Interviewer: The target is a NUDIX domain-containing protein from Actinomycetes: MRRRIVRIATPTYTLGSVVLVMDEDRTRLLMLRQPPGRRWSLPAGLLNRREQPVEGGRRELAEETGIEADLAELVPADPCAVVHTSGRWVDNVFRLVRDPATTEITVDGHEVWDAAWHPVDDLPEMTRATAKLLAHYGLGPLAAGDPATEPPAAA

The starting nanobody, numbered sequentially along its chain, is: QVQLQESGGGLVQSGGSLRLSCAASRNISDFIIMGWYRQAPGNQRELVASITSDGSTKYVDSVKGRFTISRDIAENTVYLQMNSLNPEDTAVYYCKGYLQIGIRNVGYWGKGTQVTVSS

Computed backbone of the complex, before any changes:
């Protein structure tokens, strides 16, 4: 009885993973463009059943960009997760360091139309959901202050 | 859960017509975009036609004037009317829909329906 009542009344969330792929100095961010529009987003996707968030992040990154990463390279961001305000979605957020000059990117042309590195002080037009997520990390048009004019603090 | 089910395929003579249907398990107005793709043996899957949530349509050049994509929101169904068919239209036709989940568009495929145009 008690366990069943809690399940019925307790909110449920759809889980995903997002990967912030940046250079070591955090001056460039890898972004994706996918159908149907011209607005950009991030490497991301829903978790499969019984998949851990870091595994989902690695899988989606590889599928969408061709970038192969070890699980140890995917470091939880701070904050480690973002709850989206318009729905019941939670994205677990990871960081990955890659050098834009040496990182090969391959898109499938179907699910992802383009992937490219963008300077953090000149990010492209992005979906509203992406802008809201990036703001938690001091990036993009919705961040408090203007993070595009102030370099990130050294780790 | 999202499920898409195609129907209406079959064998038709050159110059004939078919109407494909794609029934969705949820309100089709929730999809950012829905579309029809096709794959002939030995080829990659290609977009044929698409319709956005606001009703805007797009077509690949090879089907313009012959194919019409449409939808019936009340029936949760997207249609592809195919006229003036020729043997080069022979393919498995797939329905696809995109939902925005979090920050990403997630694509869902149907299982496909065979269209065969005889000469």
């Amino acid at each position: 009885m008690r366990r069943r009542i809690v399940r019925i009344a307790t909110p449920t969330y759809t889980l995903g993973s997002v990967v912030l792929v940046m250079d070591e100095d955090r001056t460039r961010l890898l972004m994706l463009r996918q159908p149907p529009g011209r607005r950009w987003s991030l490497p991301a996707g829903l978790l499969n059943r019984r998949e851990q968030p870091v595994e989902g992040g690695r899988r989606e990154l590889a599928e969408e960009t061709g970038i192969e990463a070890d699980l140890a390279e995917l470091v939880p961001a701070d904050p480690c997760a973002v709850v989206h305000t318009s729905g019941r979605w939670v994205d677990n957020v990871f960081r990955l360091v890659r050098d834009p000059a040496t990182t090969e990117i391959t898109v499938d042309g179907h699910e992802v139309w383009d992937a490219a590195w963008h300077p953090v002080d000149d990010l492209p037009e992005m979906t509203r959901a992406t802008a809201k997520l990036l703001a938690h990390y001091g990036l993009g048009p919705l961040a408090a202050g203007d993070p595009a004019t102030e370099p990130p603090a050294a780790a | 859960q999202v499920q898409l089910q195609e129907s209406g395929g079959g064998l038709v003579q050159s110059g004939g017509s078919l109407r494909l249907s794609c029934a969705a398990s949820r309100n089709i107005s929730d999809f950012i975009i829905m579309g029809w793709y096709r794959q002939a043996p030995g080829n990659q899957r290609e977009l044929v036609a698409s319709i956005t949530s606001d009703g805007s349509t797009k077509y690949v050049d090879s089907v313009k004037g012959r194919f019409t994509i449409s939808r019936d929101i009340a029936e949760n169904t997207v249609y592809l009317q195919m006229n003036s068919l020729n043997p080069e239209d022979t393919a498995v036709y797939y329905c696809k829909g995109y939902l925005q989940i979090g920050i990403r568009n997630v694509g869902y495929w149907g299982k496909g329906t065979q269209v065969t145009v005889s000469s």

Designer: Every structure and binding outcome here is computed, not measured.

Interviewer: What does G102P+N105R do in CDR3?

Designer: Gly102 grazes the target around Trp89, while Asn105 hydrogen-bonds to target Gln34 and Pro35. The pair is predicted to impair binding, and no reliable pose emerges. Proline may constrain the loop, or arginine may fit poorly.

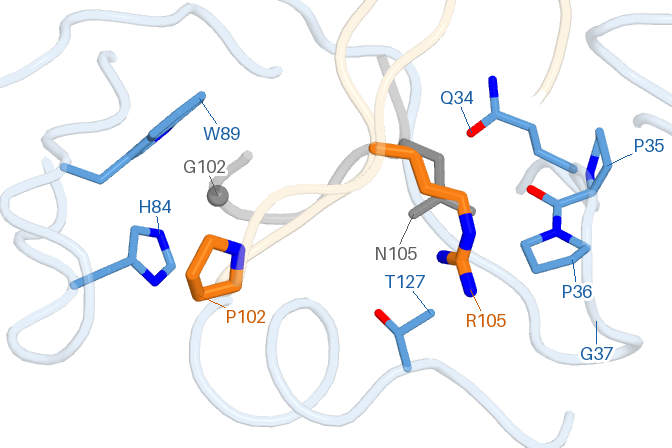
G102P+N105R near target Gln34, Pro35 and Trp89, with old side chains gray, new ones orange and target residues blue. Each close-up shows one of several predicted models, with close polar atoms joined by dashes; the text follows the consensus of the predictions, so the two can differ.

Interviewer: And G102V alone?

Designer: Glycine only brushes target His84 and Trp89. Predicted binding is essentially unchanged. Valine packs against both, but the pose shifts, and contacts lost elsewhere may offset the gains.

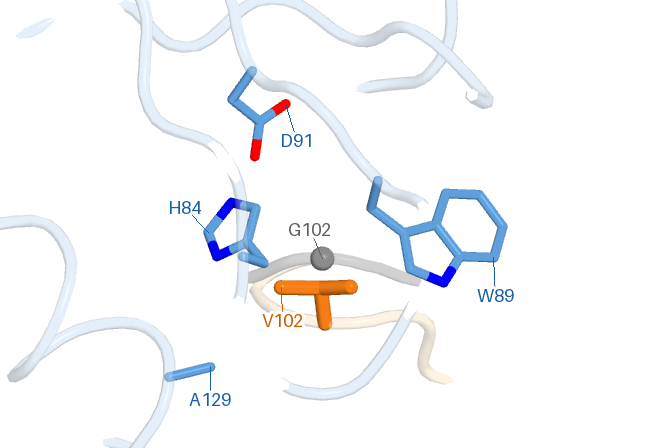
G102V beside target His84 and Trp89.

Interviewer: What about R104Y, also in CDR3?

Designer: Arg104 forms a salt bridge with target Glu64 and hydrogen bonds with Gln34 and Ala44. The substitution is predicted to improve binding greatly and becomes the running best. In a shifted pose, tyrosine lies against target Gly16, Val18, Ala44, Gly45 and Leu46 and hydrogen-bonds to Asp91. Glycines leave the strand backbone exposed, which probably suits a flat ring with a polar tip.

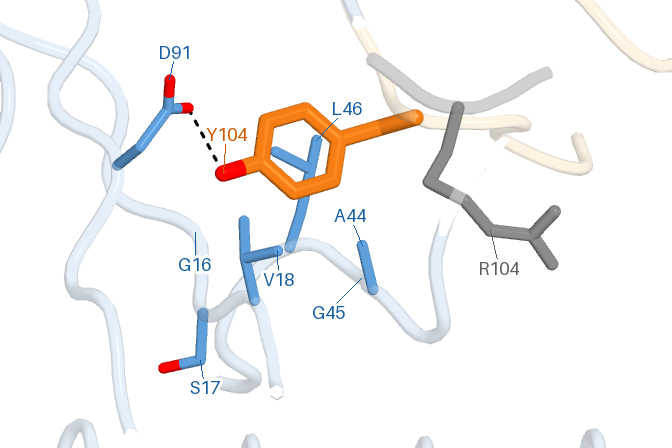
R104Y among target Gly16, Val18, Gly45 and Asp91.

Interviewer: From there, Y104F+N105K?

Designer: Tyr104 holds that strand surface, while Asn105 now only skims target Gln34 and Pro35. Predicted binding is severely impaired. Lysine gains salt bridges to target Glu64 and Glu111, but phenylalanine cannot hydrogen-bond to Asp91. That loss may matter, though either substitution could contribute.

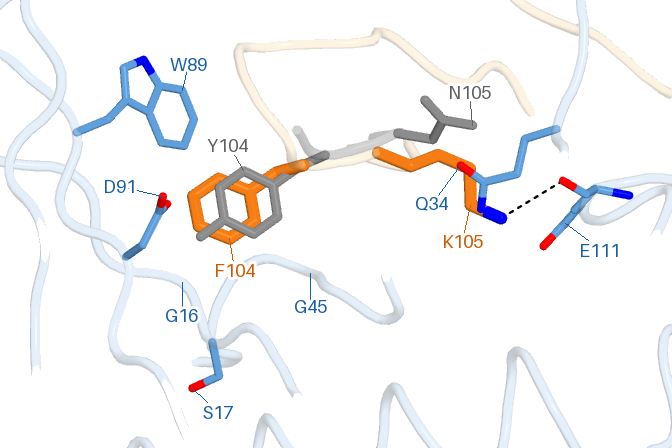
Y104F+N105K near target Asp91 and Glu111.

Interviewer: How does I33S fare in CDR1?

Designer: Ile33 rests on target Pro35. Serine is predicted to impair binding. It makes no lasting contact, and binder Ile32 also leaves Pro35, suggesting that the proline needs a larger, nonpolar partner.

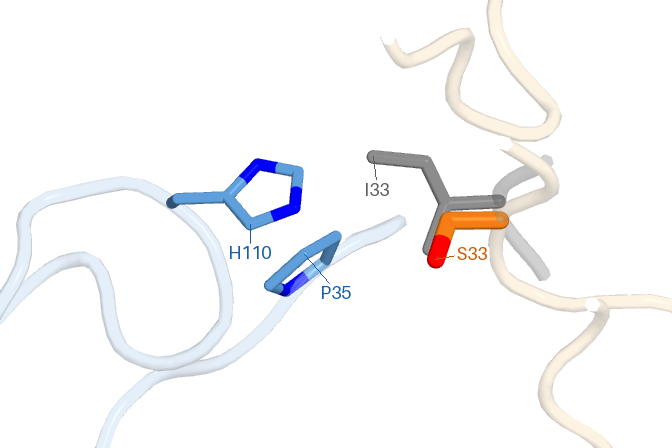
I33S near target Pro35 and His110.

Interviewer: What happens with Y98F+Y104K?

Designer: Tyr98, in CDR3, packs and hydrogen-bonds with target Glu111, and Tyr104 bonds to Asp91. This candidate is predicted to impair binding sharply. No dependable pose is found, so losing both hydroxyls and the ring at 104 is only a plausible explanation.

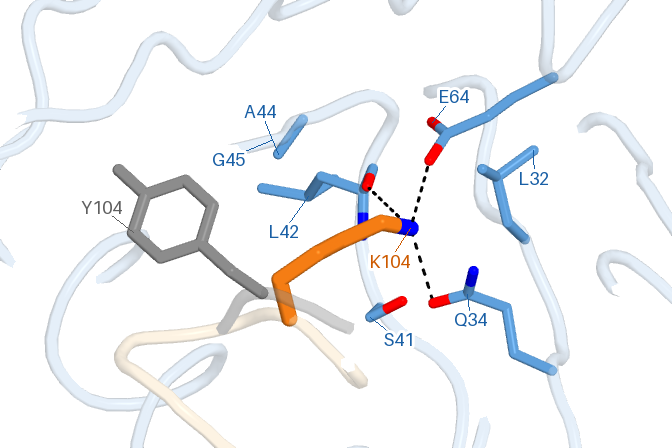
Y104K near target Gln34, Ala44 and Glu64.

Interviewer: And N105F?

Designer: Asn105 has just a glancing contact with target Gln34 and Pro35. Predicted binding stays about level. Phenylalanine packs on both and on Glu111, so extra contact here does not necessarily help.

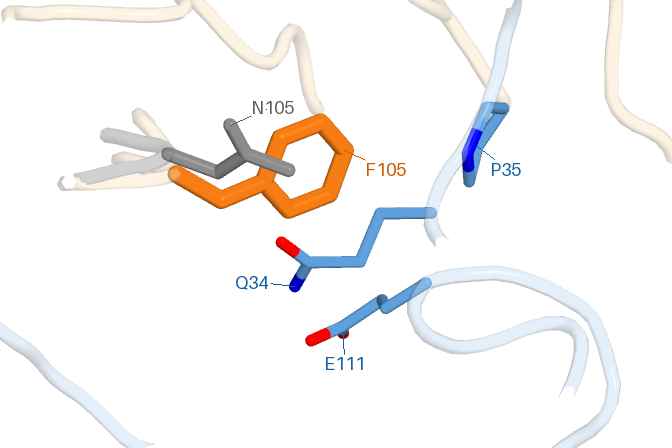
N105F beside target Gln34, Pro35 and Glu111.

Interviewer: What of Y98S+Y104R?

Designer: These tyrosines hydrogen-bond to target Glu111 and Asp91, respectively. Replacing them is predicted to impair binding. Serine keeps the Glu111 bond without the packing. Arginine forms a salt bridge with Asp91 but misses target Gly16 and Val18, so charge pairing may not make up for lost coverage.

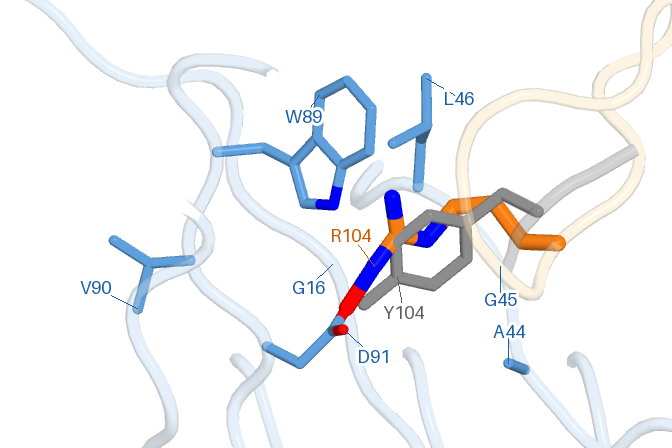
Y104R near target Gly16, Leu46 and Asp91.

Interviewer: And I33V+Y104R?

Designer: Ile33 sits on target Pro35, and Tyr104 on the strands. The prediction is a large impairment of binding. The pose shifts, valine moves to target Pro36, and binder Tyr98 loses its bond to Glu111. Arginine again reaches Asp91 but covers less than tyrosine, so both sites may suffer.

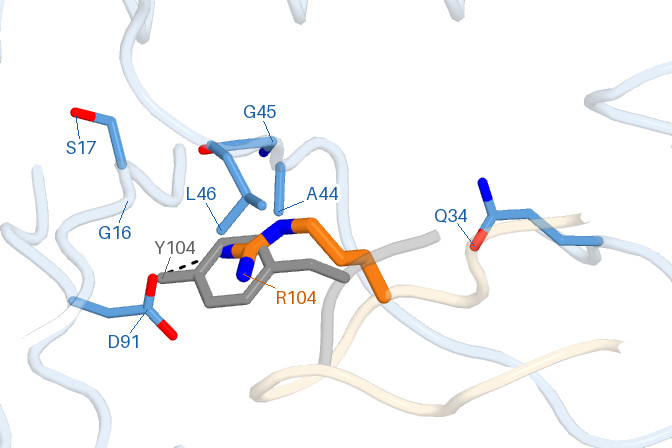
Y104R near target Ala44, Gly45 and Asp91.

Interviewer: What does K58Q+Y104F give?

Designer: Lys58, in CDR2, hydrogen-bonds to the backbone of target Gly109, and Tyr104 to Asp91. Binding is predicted to be impaired. Glutamine finds no steady partner, and phenylalanine keeps most of the packing but loses Asp91. This fits a role for the hydroxyl without isolating it.

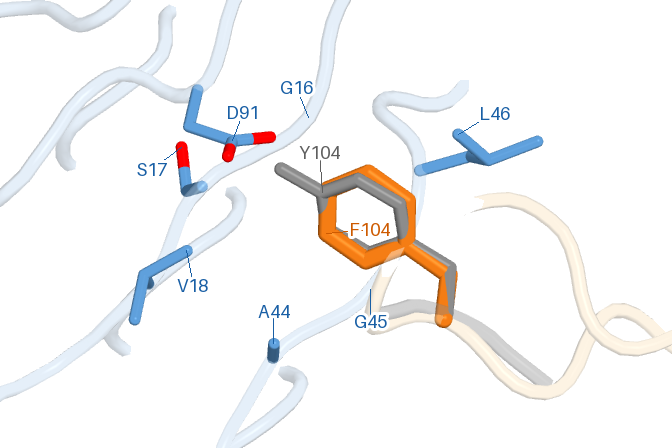
Y104F among target Val18, Leu46 and Asp91.

Interviewer: And Y104S alone?

Designer: Tyr104 spans the target surface from Val18 to Asp91. Serine is predicted to impair binding heavily, leaving no trustworthy pose. A hydroxyl apparently achieves little without the ring's reach and packing.

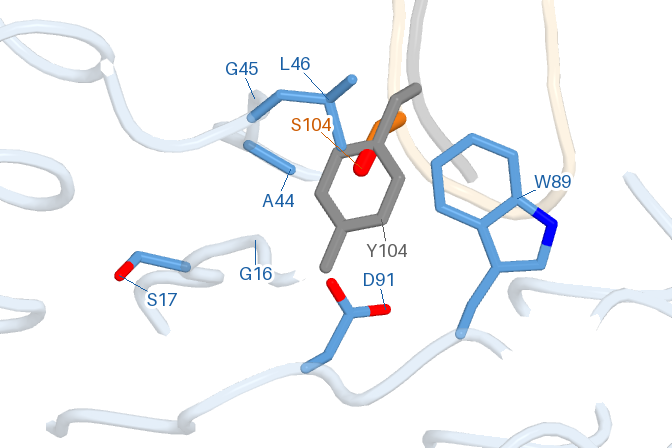
Y104S near target Gly45, Leu46 and Asp91.

Interviewer: What about its neighbor, with I103W?

Designer: Ile103 nestles against target Val18 and Leu42. Tryptophan is predicted to impair binding. It reaches further, including target Trp89 and Leu133, and hydrogen-bonds to Asp91, but leaves Leu42. Binder Tyr104 loses packing on Val18 and Asp91, so the bulkier ring probably crowds it.

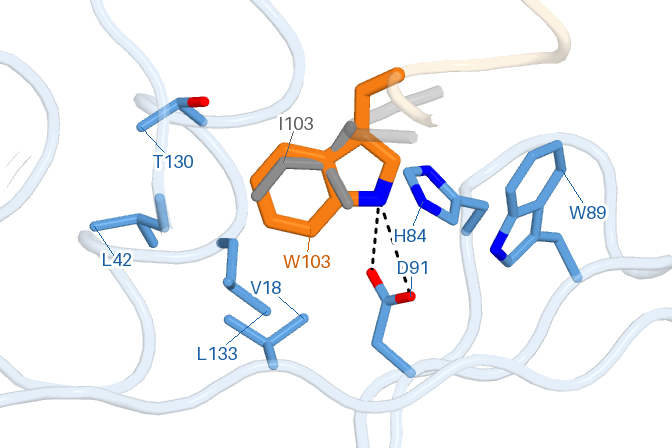
I103W among target Val18, Leu42, Asp91 and Leu133.

Interviewer: How about Y98N+V106L, both in CDR3?

Designer: Tyr98 engages target Glu111, and Val106 touches Leu46. Together the substitutions are predicted to improve binding, and both enter the running best. Asparagine packs on target Pro35, and leucine stays on Leu46. Binder Lys96 gains a hydrogen bond to the backbone of target His110, while Lys58 loses its own to Gly109. The loop may settle better, but neither substitution can take sole credit.

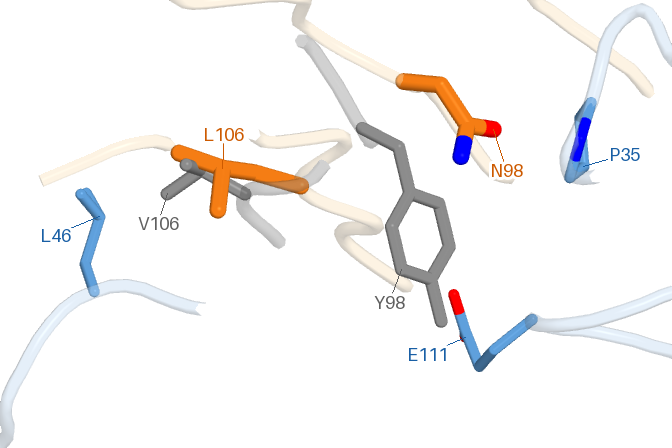
Y98N+V106L near target Pro35, Leu46 and Glu111.

Interviewer: On that background, I33L+G102D?

Designer: Ile33 now covers target Pro35 and Pro36, while Gly102 lightly brushes Trp89 and Ala129. A steep impairment of binding is predicted. Leucine trades Pro36 for Glu111, and aspartate hydrogen-bonds to target His84. The pose shifts, breaking backbone bonds from binder Lys96 and Asn105 to the target, which may outweigh the new contacts.

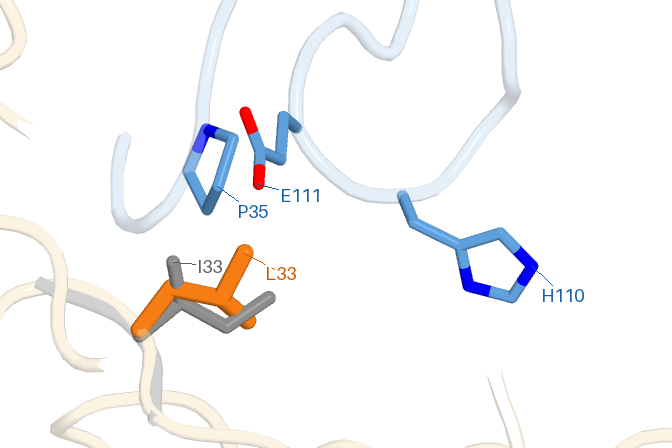
I33L near target Pro35, His110 and Glu111, with the old binder laid onto the new pose.

Interviewer: And T52V in CDR2?

Designer: Thr52 is at the fringe, scarcely meeting target Pro36. Predicted binding hardly moves. The similarly shaped valine is just as peripheral, so the hydroxyl seems dispensable.

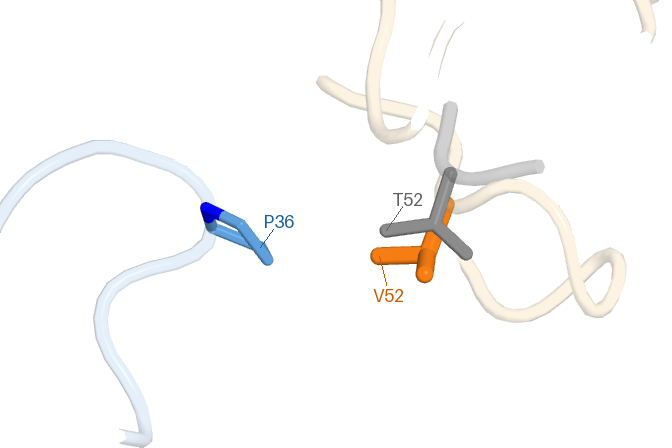
T52V near target Pro36.

Interviewer: What does I32V+I33Y do in CDR1?

Designer: Ile32 touches target Pro36, and Ile33 both Pro35 and Pro36. This pair is predicted to improve binding and joins the running best. Valine keeps Pro36, while tyrosine covers both prolines and reaches target Trp113. Aromatic rings pack well against proline, a likely reason, though valine's share is unresolved.

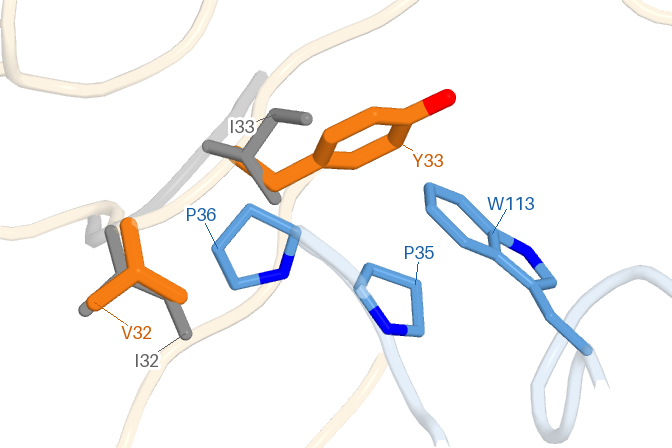
I32V+I33Y against target Pro35, Pro36 and Trp113.

Interviewer: And I103V+N105F?

Designer: Ile103 contacts target Val18, Leu42 and Leu133, while Asn105 packs on Gln34 and hydrogen-bonds to the Pro35 backbone. The combination is predicted to impair binding. Valine keeps Leu133 and touches Ala129 but loses Val18 and Leu42. Phenylalanine meets Gln34 and Thr127 without the hydrogen bond. N105F was neutral earlier, which points toward valine, but the background has since changed.

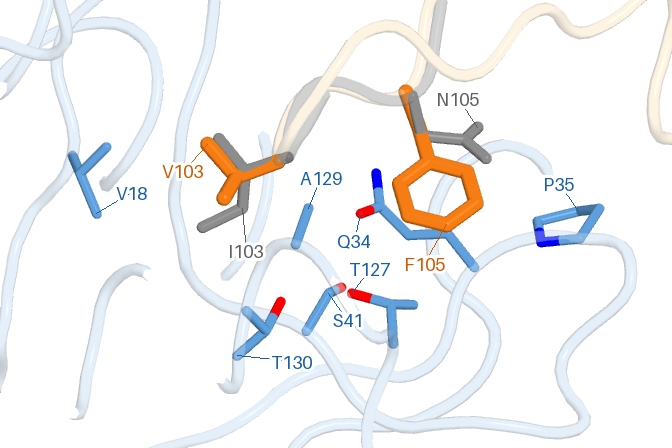
I103V+N105F near target Val18, Gln34, Thr127 and Ala129.

Interviewer: Which design is best overall?

Designer: The one carrying I32V+I33Y+Y98N+R104Y+V106L. It has a confidently modelled interface and is predicted to bind far better than the starting nanobody: QVQLQESGGGLVQSGGSLRLSCAASRNISDFVYMGWYRQAPGNQRELVASITSDGSTKYVDSVKGRFTISRDIAENTVYLQMNSLNPEDTAVYYCKGNLQIGIYNLGYWGKGTQVTVSS

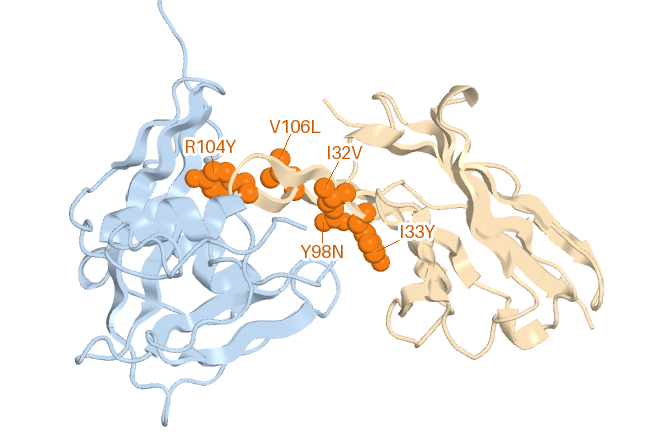
The final complex, with the target pale blue, the binder pale orange and side chains that differ from the start as orange spheres.

Interviewer: So what does this target want from a binder?

Designer: Above all, the predictions favor tyrosine at binder position 104, with its ring on the target strands around Gly16 and Gly45 and its hydroxyl at Asp91. Around it, they favor aliphatic side chains: Ile103 against target Val18, Leu42 and Leu133, Ile101 against Trp89, and Leu106 against Leu46.

At the target's Gln34 to Pro36 loop, they favor binder Val32 and aromatic Tyr33, alongside the small, polar Asn98 and Asn105. Binder Lys96 supplies a positive charge for target Glu111, and framework Tyr37 and Trp109 pack on target His110, though those three are never varied.

The predictions argue against replacing Tyr104, putting serine at 33 or enlarging Ile103 to tryptophan. Shortening Ile103, or placing proline or aspartate at 102, also looks unfavorable, though only in paired substitutions. An added salt bridge or extra packing is not enough by itself, especially when it disturbs the contacts around it.